# Editing a minibinder against a 2Fe-2S ferredoxin domain

The target is a 2Fe-2S ferredoxin-type domain-containing protein from Myxococcota, and the sequence here may be just one domain of it. The binder is a helical miniprotein of 76 residues.

Target sequence: MPTVTFESADGSIKKTVDAPKGGSLADLCDDHEAPIPFSCRSASCATCHIEVLEGAEALLPPEDEELDVLEAIDAAPPRFRLACCAKMKAGAATVRVRAQNDY

Starting binder: NLSDDEIIDELEMLLRRMEEMAKEFGSPAFYIIYRIFKKMVNRARKKNKKKMKKKVLRIFRRFFKHNLPKLLKKKN

Computed backbone of the complex, before any changes:
Amino acid sequence: MPTVTFESADGSIKKTVDAPKGGSLADLCDDHEAPIPFSCRSASCATCHIEVLEGAEALLPPEDEELDVLEAIDAAPPRFRLACCAKMKAGAATVRVRAQNDY
Amino acid sequence: NLSDDEIIDELEMLLRRMEEMAKEFGSPAFYIIYRIFKKMVNRARKKNKKKMKKKVLRIFRRFFKHNLPKLLKKKN
């Protein structure tokens, strides 16, 4: 069963959810109240900046707008992504990500 | 077609505006965004490449144009 684990920036909160069809990490966060902060949700503020701790290959590659923001904050993929832009491939392995910001 | 110095001047102005709004609204979201934007400006200055400075300016303009009005309407 494909799963995603979302961790808060200080590691105090961990939420593991099933993602059998893949899909948007942002939607999974909303559906399950994962501890990843969002503000703009449009690849402009990087509030949703995450480190991919496990399973980076299970995420679709970043598009140009995400790449621009990641480069600007010195956070190269595949290790770093924006959760508002990241999407899982269907039938993927386990993914673990950790927020780089908190409220 | 802005010069290197003009790009940095605009980035610094926008960053100062972001700082003032973070103080005025006191919202955690504004402080997070300000911190991220400050990091982007600092990195662009350190790299000292026009291409990076233009990229950061494009990101800032996108944010201010499309998202800032929505965030300013939030009164609480």

The site on the target includes a loop rich in serine and cysteine (Phe38 to Thr47), a largely acidic stretch (Glu65 to Asp74) and the chain's end (Asn101 to Tyr103). The binder faces it with its second and third helices.

All structures and binding effects here are computed estimates that only experiments could confirm. Each round edits the binder and is compared with the baseline, the best design up to that point.

## Round 1: isoleucine 32 to asparagine, isoleucine 59 to phenylalanine, asparagine 67 to phenylalanine

Does this variant weaken or strengthen the predicted association with the target? It weakens it, and the baseline stays.

In the starting binder, Ile32 rests on the target's Thr47, Asn101 and Tyr103, Ile59 on its Ser44 and Val69, and Asn67 hydrogen-bonds to its Ser42 and Ser44. The variant has no reliable placement, so its contacts cannot be read and no single edit can be blamed.

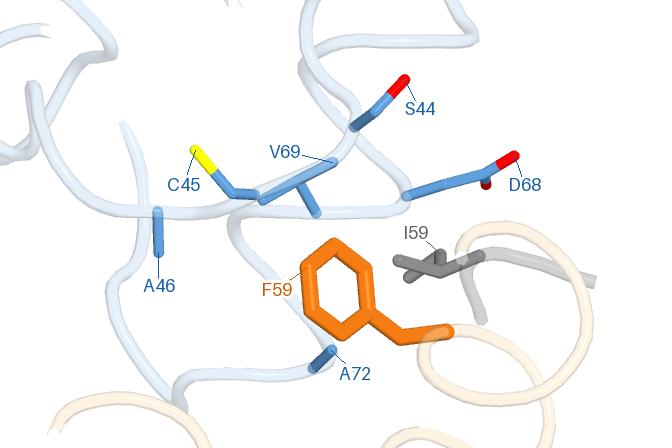
Isoleucine 59 to phenylalanine near target Ser44 and Val69, with the old side chain gray, the new one orange and target residues blue. Throughout, dashed lines are the polar contacts of just the one model drawn; some don't hold up in repeat predictions, and the text doesn't count them.

## Round 2: asparagine 67 to aspartate

Does asparagine 67 to aspartate impair binding? No, predicted binding improves greatly, and this becomes the baseline.

In the third helix, Asp67 keeps the asparagine's contacts, lying against the target's Cys40 and hydrogen-bonding to its Ser42 and Ser44. A charged carboxylate probably accepts those bonds more strongly at the same reach. The binder's Lys39 and Arg62 also gain hydrogen bonds to the target backbone, at Ile73 and Ser42 respectively.

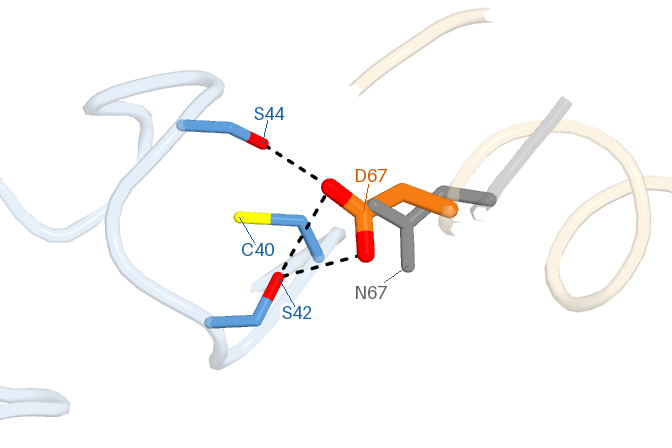
Asparagine 67 to aspartate, with target Cys40, Ser42 and Ser44.

## Round 3: arginine 43 to proline, phenylalanine 63 to aspartate, aspartate 67 to serine

What is the expected effect of these edits on binding? They are expected to diminish it sharply and are dropped.

The baseline's Arg43 pairs with the target's Asp74, Phe63 covers its Cys45, and Asp67 holds its serines. No dependable bound arrangement emerges for the variant. Proline may disrupt the second helix, while the other edits put charge on a nonpolar contact and shorten a hydrogen-bonding side chain.

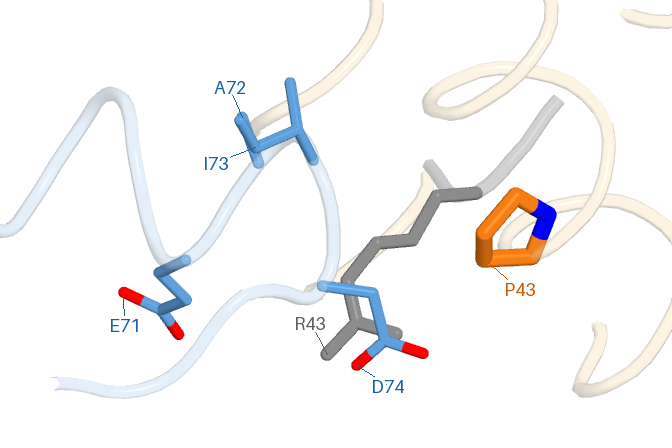
Arginine 43 to proline, with target Glu71 to Asp74.

## Round 4: arginine 43 to leucine, phenylalanine 63 to valine, leucine 71 to tyrosine

What do these edits do to the binder's predicted affinity? They lower it greatly, so the baseline stands.

Leu43 touches the target's Ile73 and Asp74 but cannot form a salt bridge. Val63 meets the target's Ser44 instead of Cys45, and Tyr71 loses the leucine's contact with target Ser39. The binder's Phe37 also leaves Cys45, so poorer coverage of the target loop is a plausible cause.

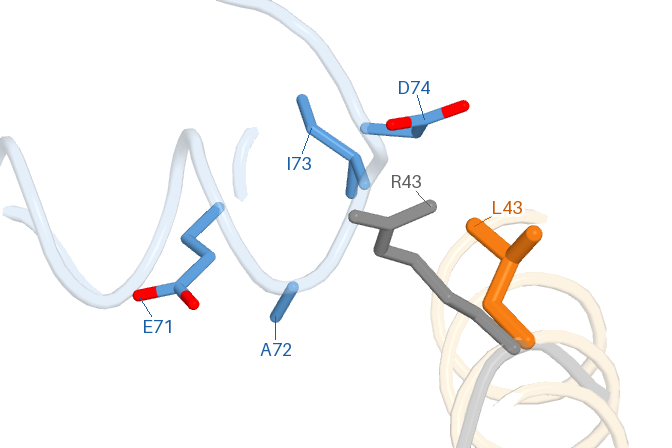
Arginine 43 to leucine, with target Glu71 to Asp74.

## Round 5: isoleucine 59 to threonine

Does the threonine variant weaken or strengthen the association? It is predicted to weaken it substantially and is set aside.

Threonine still reaches the target's Ser44 but loses Val69, and the binder's Arg62 gives up its bond to the target's Ser42 backbone. Both side chains are branched, but threonine is smaller and more polar, which suggests that this spot needs isoleucine's nonpolar bulk.

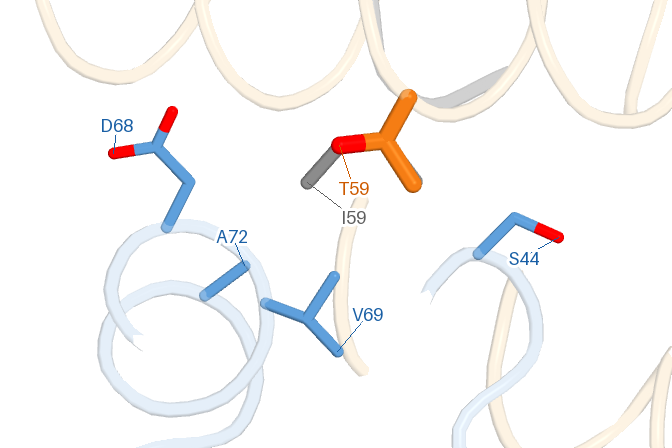
Isoleucine 59 to threonine, with target Ser44, Asp68, Val69 and Ala72.

## Round 6: isoleucine 32 to valine, isoleucine 33 to valine, isoleucine 59 to arginine

Do these edits impair binding? Yes, predicted binding suffers badly, and none is kept.

The binder shifts on the target. Val32 only grazes the surface, while Val33 still meets the target's Cys45. Arg59 trades packing on the target's Ser44 and Val69 for a salt bridge to Asp68 and backbone bonds at Ala43 and Glu65. The new polar contacts apparently cannot make up for the disturbed fit.

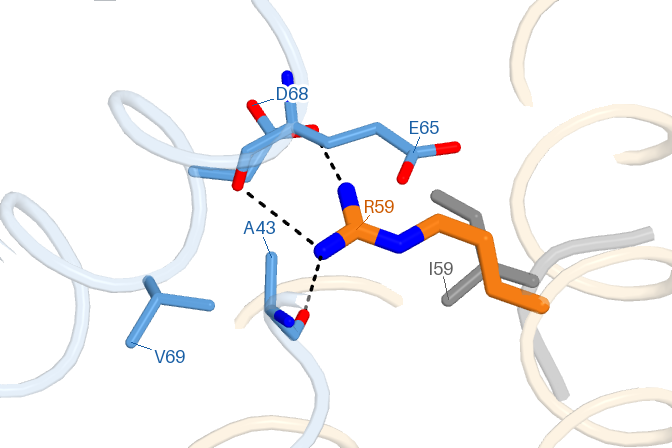
Isoleucine 59 to arginine, with the old binder laid onto the new pose, beside target Ala43, Glu65, Asp68 and Val69.

## Round 7: isoleucine 32 to leucine

What effect is isoleucine 32 to leucine expected to have on binding? Essentially none, so the baseline is unchanged.

From the second helix, leucine covers the same target residues, Thr47, Asn101 and Tyr103, while a few contacts come and go elsewhere. This patch seems to accept either shape of an equally large nonpolar side chain.

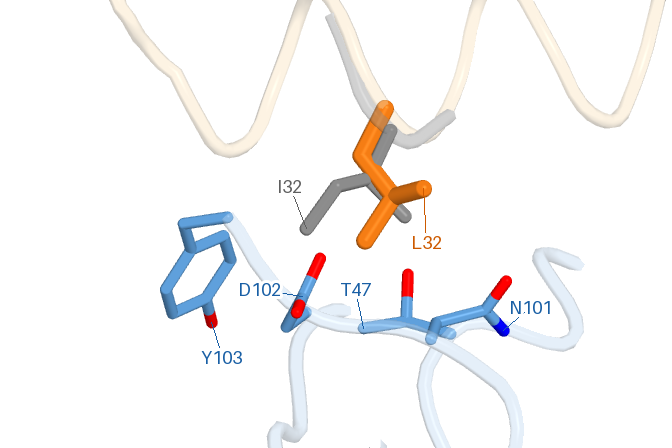
Isoleucine 32 to leucine, with target Thr47 and Asn101 to Tyr103.

## Round 8: arginine 43 to glycine

What does arginine 43 to glycine do to predicted affinity? Nothing meaningful, and the baseline keeps its arginine.

Glycine gives up the salt bridge to the target's Asp74, the bond to its Glu71 backbone and the contact with Ala72. These interactions evidently add little overall, perhaps because water competes for them. The losses in rounds 3 and 4 therefore probably involve more than the missing arginine.

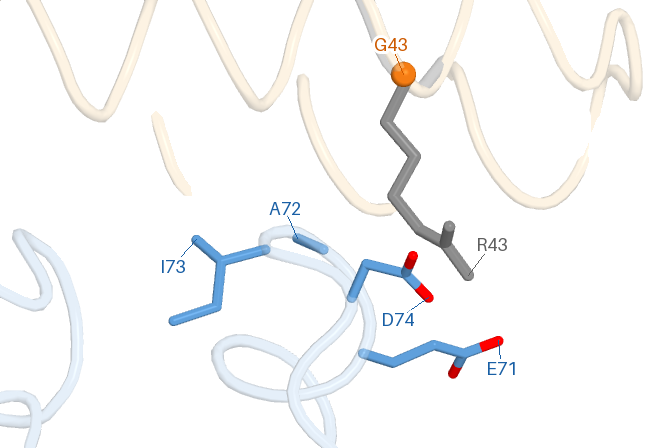
Arginine 43 to glycine, with target Glu71 to Asp74.

## Round 9: lysine 55 to tyrosine

Does the tyrosine variant weaken or strengthen the association? It weakens the modelled association severely and is discarded.

Lys55, in the third helix, forms salt bridges with the target's Asp68 and Glu71. Tyrosine still lies against Asp68 but has no charge to offer either acid. Unlike the charge at binder position 43, this one appears to matter a great deal.

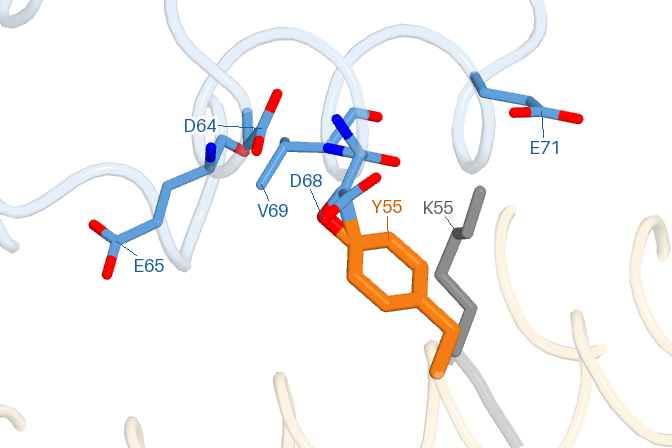
Lysine 55 to tyrosine, with target Asp64, Glu65, Asp68, Val69 and Glu71.

## Round 10: isoleucine 32 to threonine, lysine 55 to leucine, leucine 71 to valine

Is binding impaired by these edits? Yes, the prediction is weaker, and the baseline holds.

Thr32 exchanges its packing for a hydrogen bond to the target's Asp102 backbone, and Val71 keeps the contact with target Ser39. Leu55 touches the target's Asp68 and Glu71 without pairing with their charges. That echoes round 9, although the edits are not separated here.

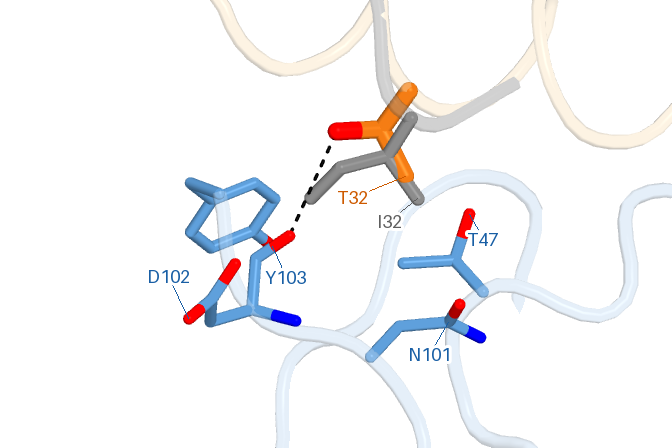
Isoleucine 32 to threonine, with target Thr47 and Asn101 to Tyr103.

## Round 11: alanine 29 to glycine, arginine 62 to aspartate, phenylalanine 63 to methionine

How are these edits expected to affect binding? They should diminish it greatly and are not adopted.

Gly29, like alanine, only skims the target. Asp62 loses the arginine's bonds to the backbone of target Ser42 and Ala43, and Met63 leaves Cys45 and merely brushes Ser44. The hold on the target loop probably loosens, and an acid near the target's Glu65 may add repulsion.

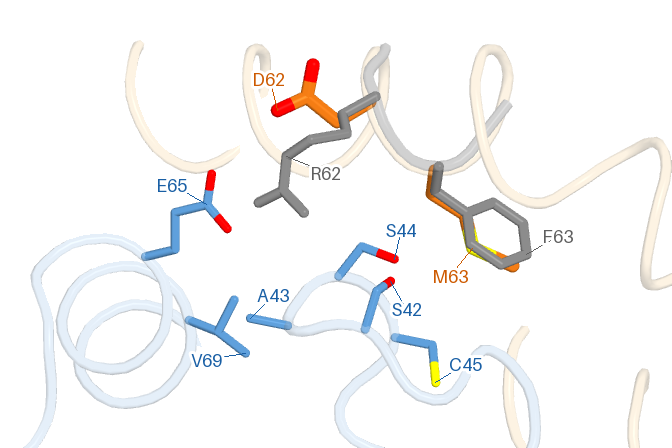
Arginine 62 to aspartate and phenylalanine 63 to methionine, with target Ser42 to Cys45, Glu65 and Val69.

## Round 12: alanine 29 to glutamate, isoleucine 32 to leucine, lysine 49 to glutamate

What do these edits do to predicted affinity? They raise it, and all three enter the baseline.

Where alanine hardly reached the target's Ser39, Glu29 hydrogen-bonds to it and lies against Tyr103. Leu32 retains the target's Asn101 and Tyr103, and binder position 49, in a loop, makes no lasting contact before or after. Since leucine alone was neutral, Glu29 is a plausible contributor, but its effect is not separated from that of Glu49.

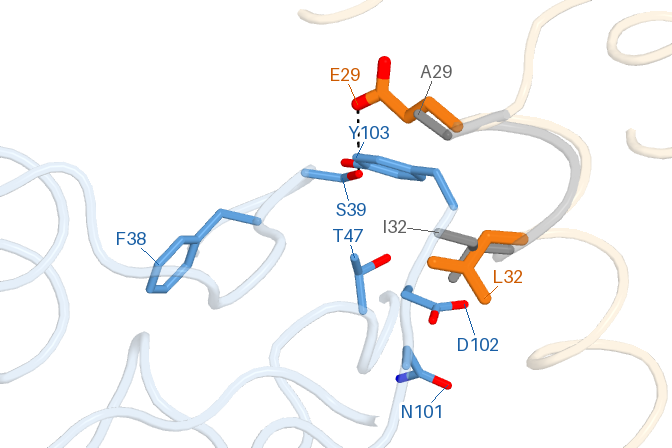
Isoleucine 32 to leucine and alanine 29 to glutamate, with target Phe38, Ser39, Thr47 and Asn101 to Tyr103.

## Round 13: phenylalanine 37 to histidine, asparagine 48 to glycine, lysine 51 to arginine

Does this variant weaken or strengthen the association? It is computed to weaken it, leaving the baseline in place.

His37 stays on the target's Cys45 and adds a bond to its Ser44 backbone, Arg51 gains a salt bridge with its Glu71, and binder position 48 remains out of contact. However, the binder's Ile33 loses Cys45. A more polar covering may suit that cysteine less well, though the contacts do not settle the cause.

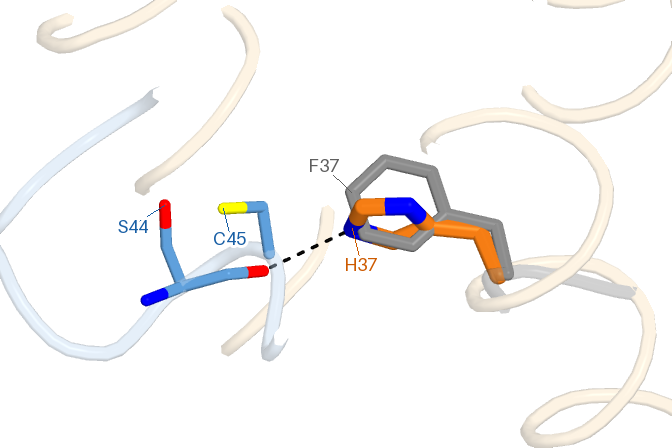
Phenylalanine 37 to histidine, with target Ser44 and Cys45.

## Round 14: lysine 55 to threonine, valine 56 to serine, isoleucine 59 to leucine

Do these edits impair binding? Yes, heavily in the prediction, and they are left behind.

Thr55 loses both salt bridges, and Ser56 loses a faint contact with the target's Ala72. Leu59 keeps the target's Val69 but not Ser44 or Asp68. The missing charge could explain much of the loss, so leucine cannot be judged alone.

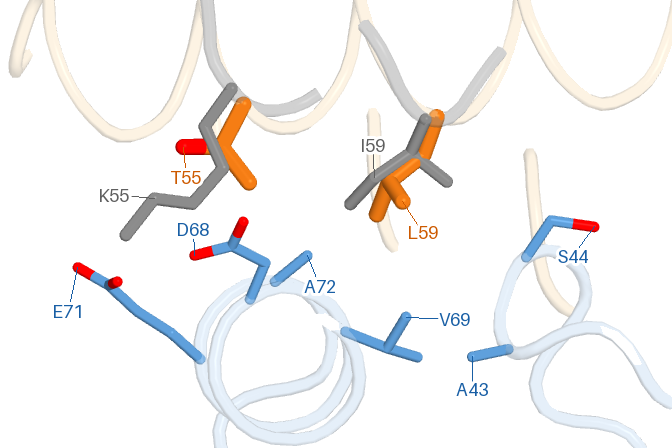
Isoleucine 59 to leucine and lysine 55 to threonine, with target Ala43, Ser44, Asp68, Val69, Glu71 and Ala72.

## Round 15: tyrosine 31 to phenylalanine, lysine 51 to arginine, methionine 52 to phenylalanine

What is the expected effect on binding? The edits are expected to enhance it, and together they form the new baseline.

Binder positions 31 and 51 have no persistent target contact before or after. Phe52 extends methionine's contact with the target's Glu71 to Ala72, while the binder's Lys39 and Arg43 gain backbone bonds to target Ile73 and Ala72. The ring may seat this edge better, but it is never tested alone.

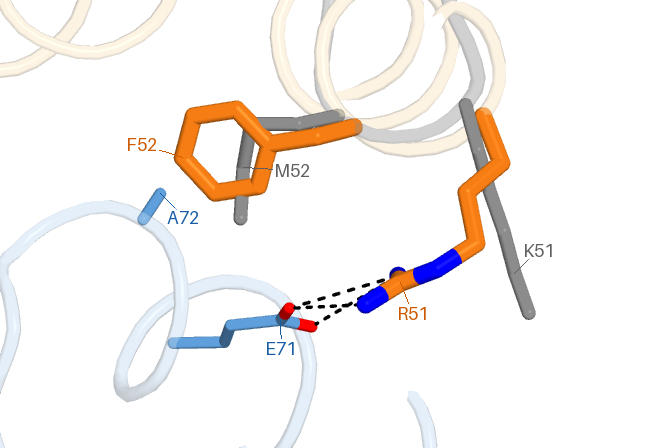
Methionine 52 to phenylalanine and lysine 51 to arginine, with target Glu71 and Ala72.

## Round 16: arginine 62 to methionine, phenylalanine 63 to histidine, aspartate 67 to glutamate

What happens to predicted affinity with these edits? It falls steeply, and the baseline remains.

Met62 cannot make the arginine's backbone bonds, and His63 has only slight contact with the target's Ser44 and Cys45. The longer Glu67 keeps the bond to target Ser42 but misses Ser44. All three loosen contacts with the same loop, which likely explains the drop.

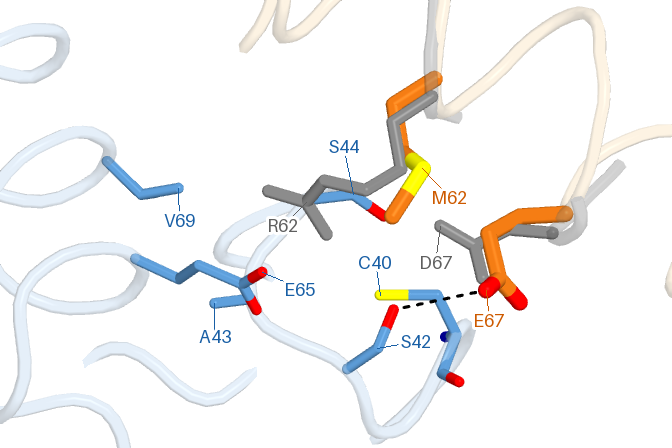
Aspartate 67 to glutamate and arginine 62 to methionine, with target Cys40, Ser42 to Ser44, Glu65 and Val69.

## Round 17: arginine 43 to aspartate, lysine 55 to arginine, phenylalanine 63 to leucine

Does this variant weaken or strengthen the association? The prediction is much weaker, so it goes no further.

Arg55 preserves both salt bridges, and Leu63 keeps the target's Cys45 but loses Ser44. Asp43 loses all the arginine's contacts, and the binder's Lys39 lets go of target Ile73. Since glycine was tolerated at 43, repulsion from the target's Glu71 and Asp74 is one possibility, and the smaller residue at 63 is another.

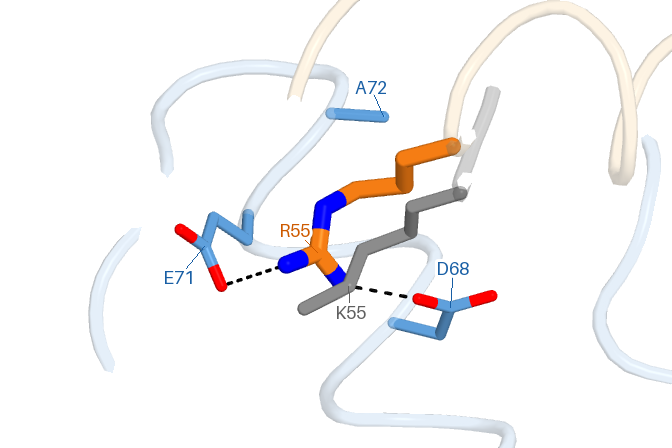
Lysine 55 to arginine, with target Asp68, Glu71 and Ala72.

## Round 18: phenylalanine 37 to leucine, arginine 43 to lysine, phenylalanine 63 to leucine

Do these edits impair binding? Yes, modelled binding declines, and the baseline is retained.

Lys43 preserves the salt bridge to the target's Asp74 and the bond to its Glu71 backbone. Neither leucine reaches the target's Cys45, which both phenylalanines covered, although Leu63 still meets Ser44. Uncovering that cysteine seems the likeliest cost.

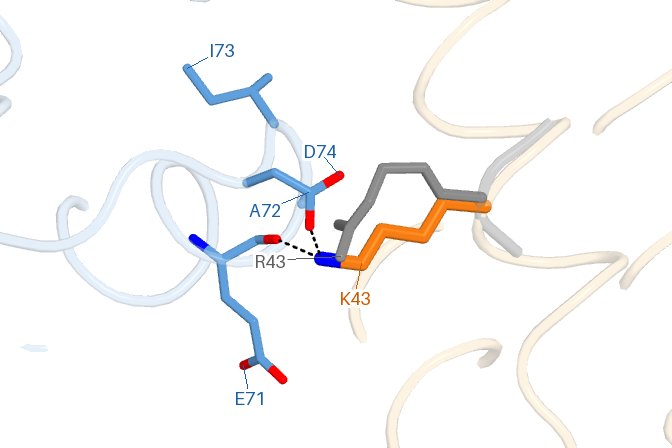
Arginine 43 to lysine, with target Glu71 to Asp74.

## Round 19: leucine 32 to tyrosine, isoleucine 59 to lysine, aspartate 67 to glutamate

How should these edits affect binding? They are expected to diminish it greatly and are not carried forward.

The variant's position on the target is too uncertain to assign contacts. Tyrosine may crowd the patch by the target's Tyr103, lysine brings charge beside its Val69, and glutamate may overreach its serines, but these explanations remain conjecture.

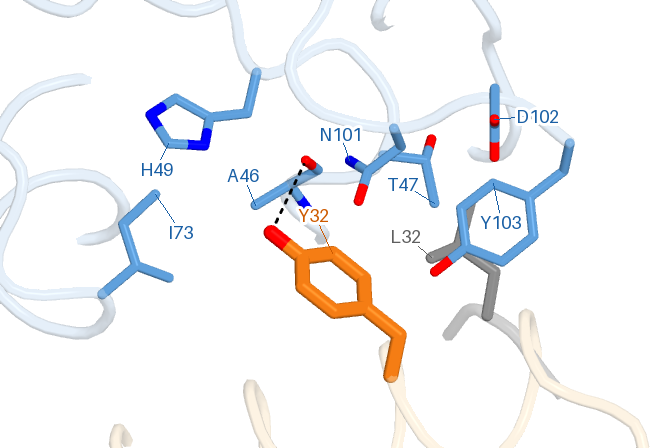
Leucine 32 to tyrosine, with target Ala46, Thr47, His49, Ile73 and Asn101 to Tyr103.

## The resulting design

The best design overall comes from round 15 and carries the edits of rounds 2, 12 and 15: Glu29, Phe31, Leu32, Glu49, Arg51, Phe52 and Asp67. It is predicted to bind far better than the start, with a confidently modelled interface.

Final binder: NLSDDEIIDELEMLLRRMEEMAKEFGSPEFFLIYRIFKKMVNRARKKNEKRFKKKVLRIFRRFFKHDLPKLLKKKN

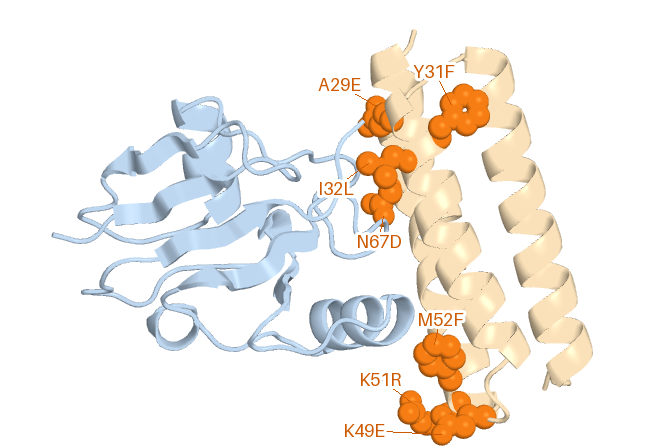
The final complex, with the target pale blue, the binder pale orange and side chains that differ from the start as orange spheres.

## What this target wants from a binder

Single edits give the firmest guidance. The predictions favor aspartate at binder position 67 for the target's Ser42 and Ser44, isoleucine at 59 against its Val69, and a positive lysine at 55 for its Asp68 and Glu71. At binder position 32, isoleucine and leucine serve about equally.

Combined edits suggest keeping the binder's Phe37 and Phe63 over the target's Cys45, and Arg62 to donate hydrogen bonds to that loop's backbone. The binder's Glu29, reaching target Ser39, and Phe52, resting on target Glu71 and Ala72, both belong to favored combinations. The binder's Arg43 contributes less than its contacts imply.

The predictions argue against removing the charge at 55, making 59 smaller or polar, and thinning the nonpolar cover on the target's Cys45. More tentatively, they disfavor acids at binder positions 43 and 62, and trading close packing for extra polar contacts.